# Reading a minibinder interface, replacement by replacement

The target is an HTH hxlR-type domain-containing protein, and the binder is a 64-residue minibinder.

Target sequence: MGGEVREPLRELQECGLPEALEVMGERWSFMILRASFNGLHHFEEFLNELGIARNILSNRLSRLVEHGILDREPHPDDRRRIEYRLTEKGFDLLPAMLALRQWGQKYGEDFVTTDPVLVDERDRLPVGPVAILSHDGRLLGPADLNMVARKDLPADKRDWQEGQLPNARTAWVDEDEGGAAVAAE

Starting binder: SFKFINYIDDFLADAYLYANYGGEEIKKEFFELFKETYEYLKENGTEEDLKQLIEIFKEAIKRR

The target site combines helical residues, including Phe43, Glu44 and a stretch from Arg54 to Glu66, with strand residues Arg72, Ile82 and Tyr84. A loop adds Asp78, Arg79, Arg80 and Arg81. All structures and binding outcomes here are computed predictions, not measurements. Each variant is compared with the parent sequence, the best design so far.

## Asp10 to Gln, Asn20 to Ser, Thr37 to Tyr

The starting binder has no reliable pose, so its contacts are unknown. What happens when its helix 1 loses a charge at Asp10 and an amide at Asn20, while helix 2 gains a ring at Thr37?

Result: The variant is predicted to bind more weakly. Its placement is also uncertain, so contacts offer no explanation.

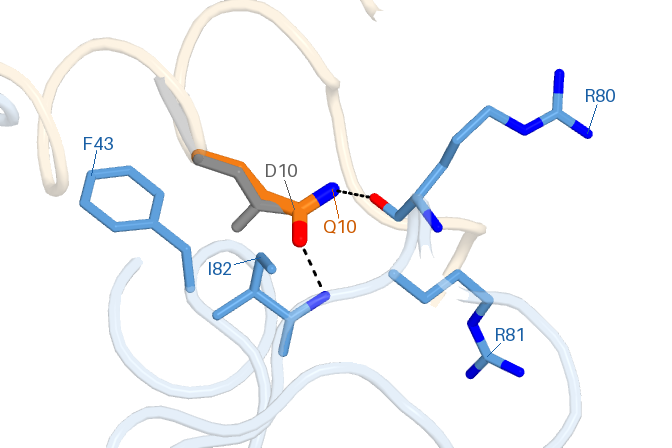
Asp10 to Gln, with the old side chain gray, the new one orange, and target Phe43, Arg80, Arg81 and Ile82 blue. The close-ups each come from a single predicted structure, whose polar contacts are dashed; some don't hold up in repeat predictions, and the text doesn't count them.

## Thr37 to Trp

How does a bulky indole fare in place of the small threonine in binder helix 2?

Result: The replacement is predicted to diminish binding, with no dependable pose to show why.

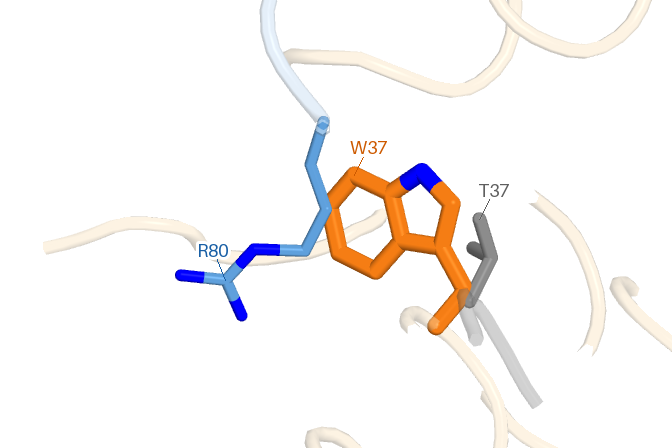
Thr37 to Trp, with target Arg80.

## Lys3 to Asp, Asn6 to Tyr, Leu12 to Phe

What follows from reversing a charge in the binder's opening loop and adding two aromatic rings to helix 1?

Result: Together these are predicted to be deleterious, and the binder's position remains unresolved.

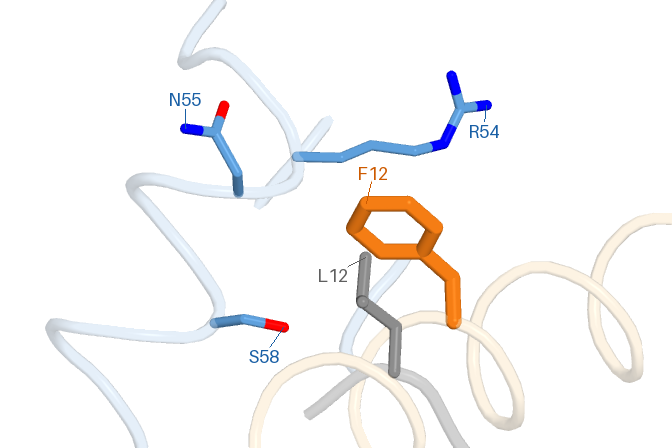
Leu12 to Phe, with target Arg54, Asn55 and Ser58.

## Asn6 to Lys, Leu17 to Val, Tyr21 to Arg

What if binder helix 1 gains two positive charges and a shorter hydrophobic side chain?

Result: This variant is predicted to bind more weakly and has no clear pose. Positive charge may suit an arginine-rich site poorly, but no replacement is isolated.

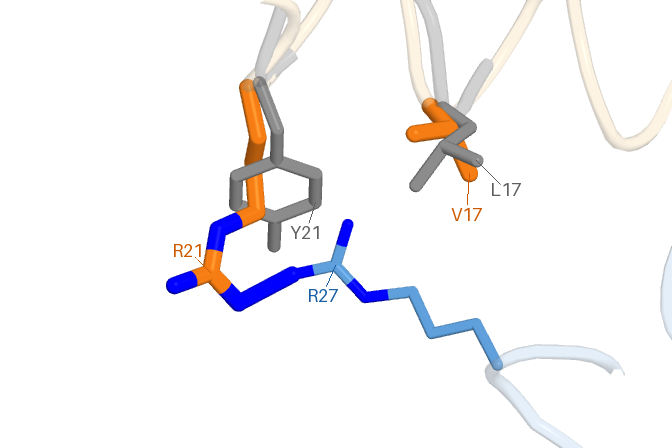
Tyr21 to Arg and Leu17 to Val, with the old binder laid onto the new pose and target Arg27 drawn.

## Ile5 to Gln

What does exchanging a branched hydrocarbon for a polar amide do early in binder helix 1?

Result: It is predicted to boost binding, and this variant becomes the parent sequence. The binder now has a defined pose, with Gln5 against target Arg54. Glutamine may suit that charged neighbor better, and it generally fits helices well.

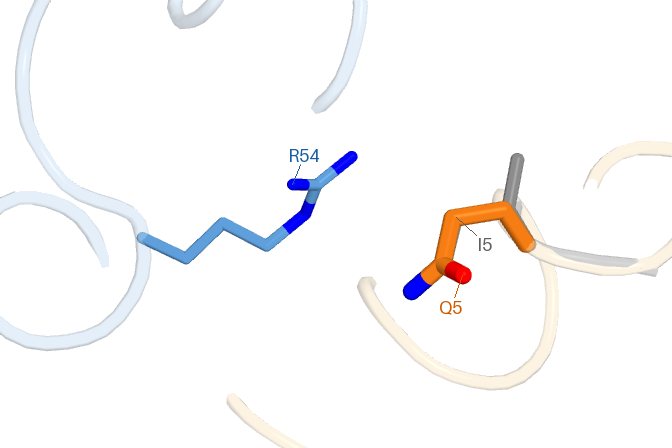
Ile5 to Gln, with target Arg54.

## Leu12 to Glu

In helix 1, binder Leu12 rests against target Arg54 and Ser58. How does an acid fare beside that arginine?

Result: Glutamate is predicted to diminish binding sharply, and the pose becomes uncertain. Leucine's nonpolar packing may matter more than a possible charge pair.

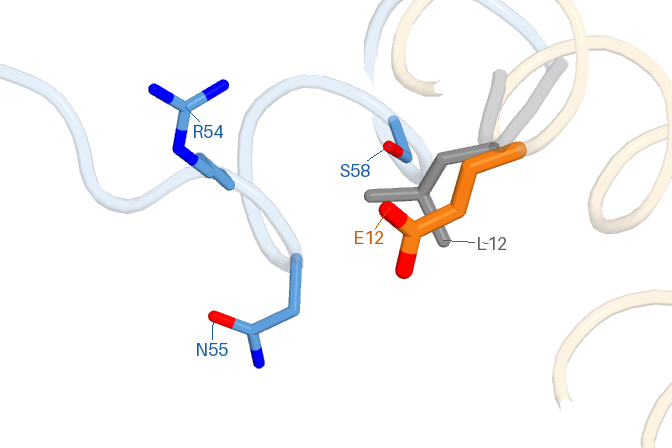
Leu12 to Glu, with target Arg54, Asn55 and Ser58.

## Tyr21 to His

Binder Tyr21, late in helix 1, lies against target Ser62, Arg63 and Glu66. What does a smaller ring do?

Result: The variant is predicted to bind more weakly and cannot be placed reliably. Histidine perhaps covers too little of this target helix.

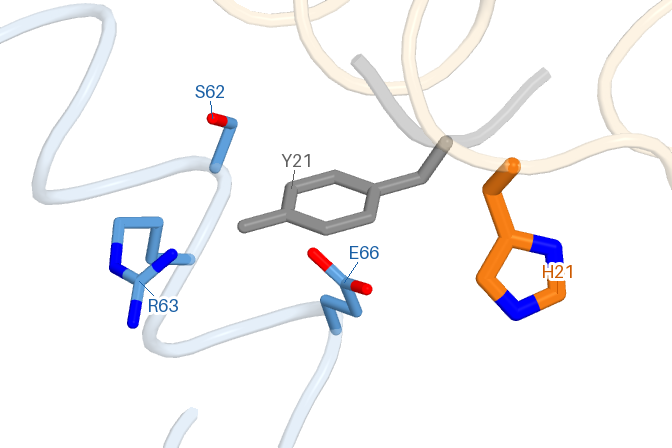
Tyr21 to His, with target Ser62, Arg63 and Glu66.

## Asp14 to Lys, Leu17 to Val, Leu33 to Tyr

In binder helix 1, Asp14 forms a salt bridge with target Arg72, and Leu17 touches target Ser62 and Val65. Leu33 in helix 2 meets target Arg80. What happens when all three change?

Result: The set is predicted to be strongly deleterious, leaving no settled pose. Repulsion between lysine and target Arg72 is plausible, though either leucine replacement could contribute.

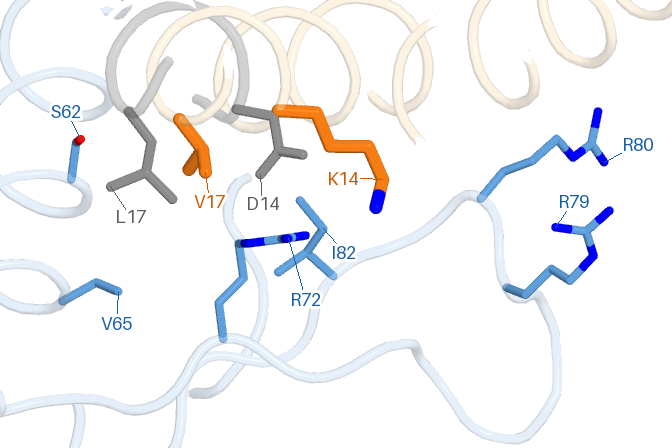
Leu17 to Val and Asp14 to Lys, with target residues including Ser62, Val65 and Arg72.

## Asn6 to Tyr, Leu17 to Trp, Tyr21 to Asn

Binder Asn6 touches target Glu44 and Arg81, while Leu17 and Tyr21 meet the target helix around Ser62. What comes of redistributing aromatic bulk along helix 1?

Result: This variant is predicted to bind far more weakly, and its pose is unreliable. Crowding by the new rings or loss of Tyr21's packing could be responsible.

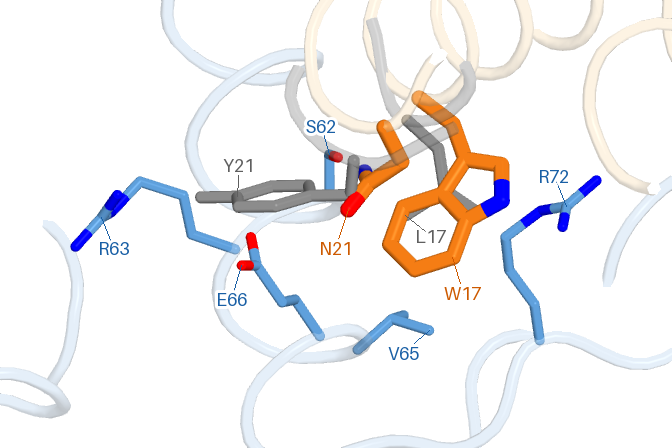
Leu17 to Trp and Tyr21 to Asn, with target Ser62, Arg63, Val65, Glu66 and Arg72.

## Asn6 to Asp

Binder Asn6 contacts both an acid and a base, target Glu44 and Arg81. How does a negative side chain of similar size fare?

Result: Aspartate is predicted to boost binding greatly and joins Gln5 in the parent sequence. Asp6 keeps both neighbors and forms a salt bridge with Arg81, while binder Phe2 gains contact with target His75 and Arg81. These gains appear to outweigh the like charge of nearby Glu44.

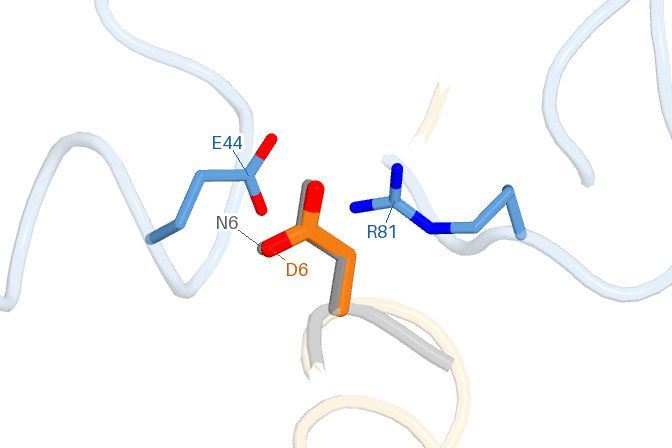
Asn6 to Asp, with target Glu44 and Arg81.

## Phe2 to Asn

Phe2, in the binder's opening loop, now leans on target His75 and Arg81. What if a small amide takes its place?

Result: The replacement is predicted to be strongly deleterious. Asn2 finds no lasting partner and the Asp6 salt bridge disappears, although Gln5 regains a contact with target Arg54 that the parent sequence lacks. In this background, the ring may help position Arg81 for Asp6.

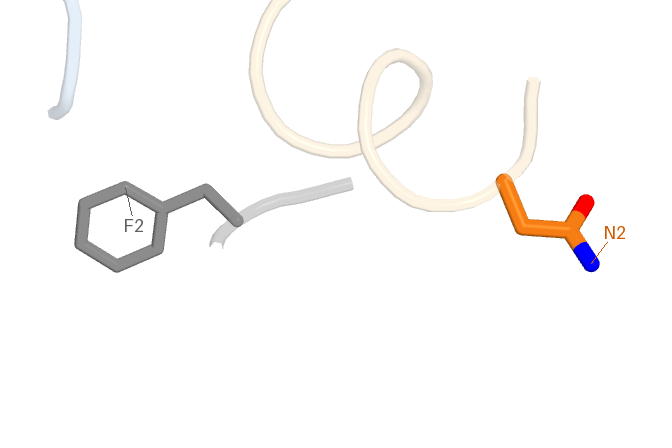
Phe2 to Asn, with the old binder laid onto the new pose and no target residue close enough to draw.

## Thr37 to Trp, alongside Gln5 and Asp6

In the current parent sequence, Thr37 only grazes target Arg80. What does tryptophan do in this setting?

Result: It is predicted to diminish binding greatly, and the pose loses definition. Since tryptophan fares poorly in both backgrounds, this part of helix 2 may lack room for it.

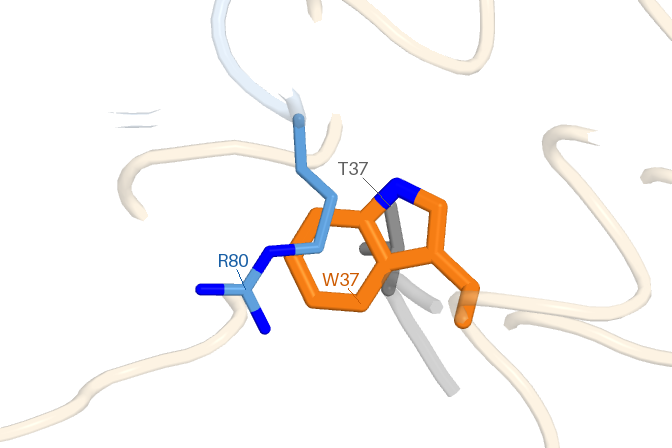
Thr37 to Trp, shown with target Arg80.

## Ala13 to Asp

Binder Ala13, midway along helix 1, sits against target Phe43. How does a carboxylate fare there?

Result: The variant is predicted to bind much more weakly, with no trustworthy placement. Burying a larger, charged group against a nonpolar ring is probably costly.

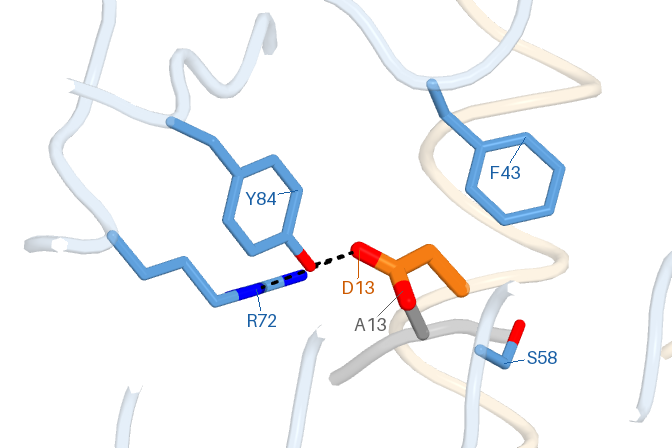
Ala13 to Asp, with target Phe43, Ser58, Arg72 and Tyr84.

## Tyr7 to Arg, Glu29 to Asp, Tyr40 to Gln

Tyr7 in binder helix 1 hydrogen-bonds to target Asp78 and touches Arg80 and Arg81. In helix 2, Glu29 forms a salt bridge with target Arg72, and Tyr40 meets target Arg80. What follows from exchanging both rings and shortening the acid?

Result: The combination is predicted to be highly deleterious, and no clear pose survives. The target loop may repel Arg7, but lost ring packing or the shorter reach of Asp29 could also matter.

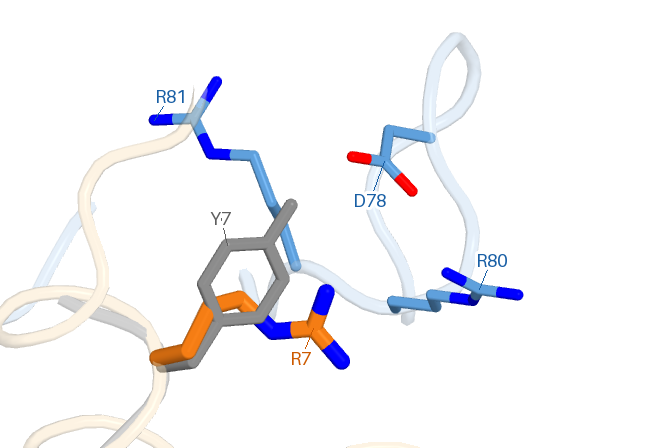
Tyr7 to Arg, with target Asp78, Arg80 and Arg81.

## Phe2 to Pro, Asp6 to Asn, Glu36 to Asp

Binder Phe2 touches target His75 and Arg81, and Asp6 pairs with Arg81 close to target Glu44. Glu36 in helix 2 forms a salt bridge with target Arg79 and touches Arg80. How do these three replacements add up?

Result: The variant is predicted to bind more tightly and becomes the parent sequence. Asn6 hydrogen-bonds to Glu44 and still touches Arg81, while Gln5 again meets target Arg54. Pro2 has no stable target contact, and Asp36 keeps only Arg80. Relief of repulsion at Glu44 may help, yet aspartate was much preferred when position 6 changed alone. The contacts do not fully explain the gain, and no single replacement can take credit.

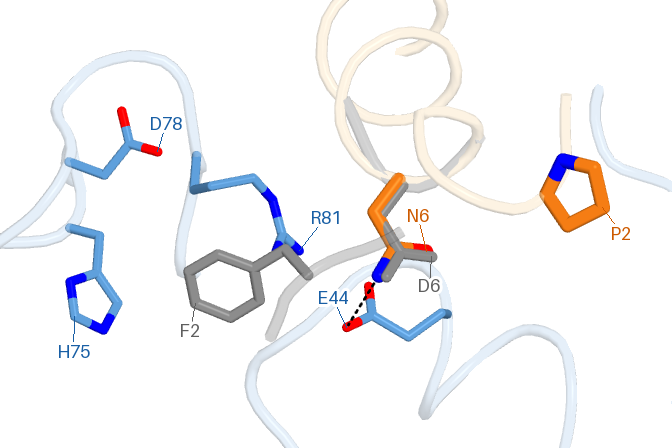
Asp6 to Asn and Phe2 to Pro, with target Glu44, His75, Asp78 and Arg81.

## What this target wants from a binder

That last variant is the best overall and is predicted to bind far more tightly than the start. It carries Phe2 to Pro, Ile5 to Gln and Glu36 to Asp, with position 6 back at asparagine.

Final binder: SPKFQNYIDDFLADAYLYANYGGEEIKKEFFELFKDTYEYLKENGTEEDLKQLIEIFKEAIKRR

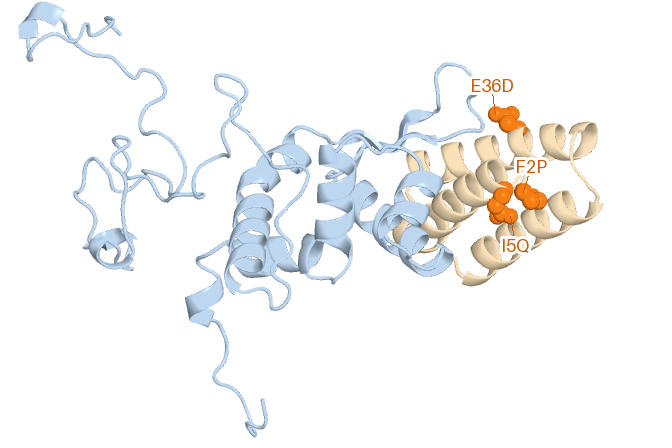
The final complex, with the target pale blue, the binder pale orange and side chains that differ from the start as orange spheres.

The predictions favor binder acids facing target arginines: Asp9 with Arg54, Asp10 with Arg81, and Asp14 and Glu29 with Arg72. They also favor nonpolar packing along helix 1, with Leu12 on target Arg54, a small Ala13 on target Phe43, and Leu17 on target Ser62 and Val65.

Binder Tyr16 and Tyr21 cover the target helix, where binder Asn20 hydrogen-bonds to Asn59 and Ser62. Binder Tyr7, Leu33, Asp36 and Tyr40 gather around target Arg80. Glutamine is favored over isoleucine at position 5, while position 6 appears to depend on context: aspartate does well with Phe2, and asparagine with Pro2 and Asp36.

The predictions argue against acids at positions 12 and 13, histidine at 21, tryptophan at 37, and asparagine at 2 alongside Asp6. Added positive charge on helix 1 also looks unfavorable, though that evidence comes only from combined replacements.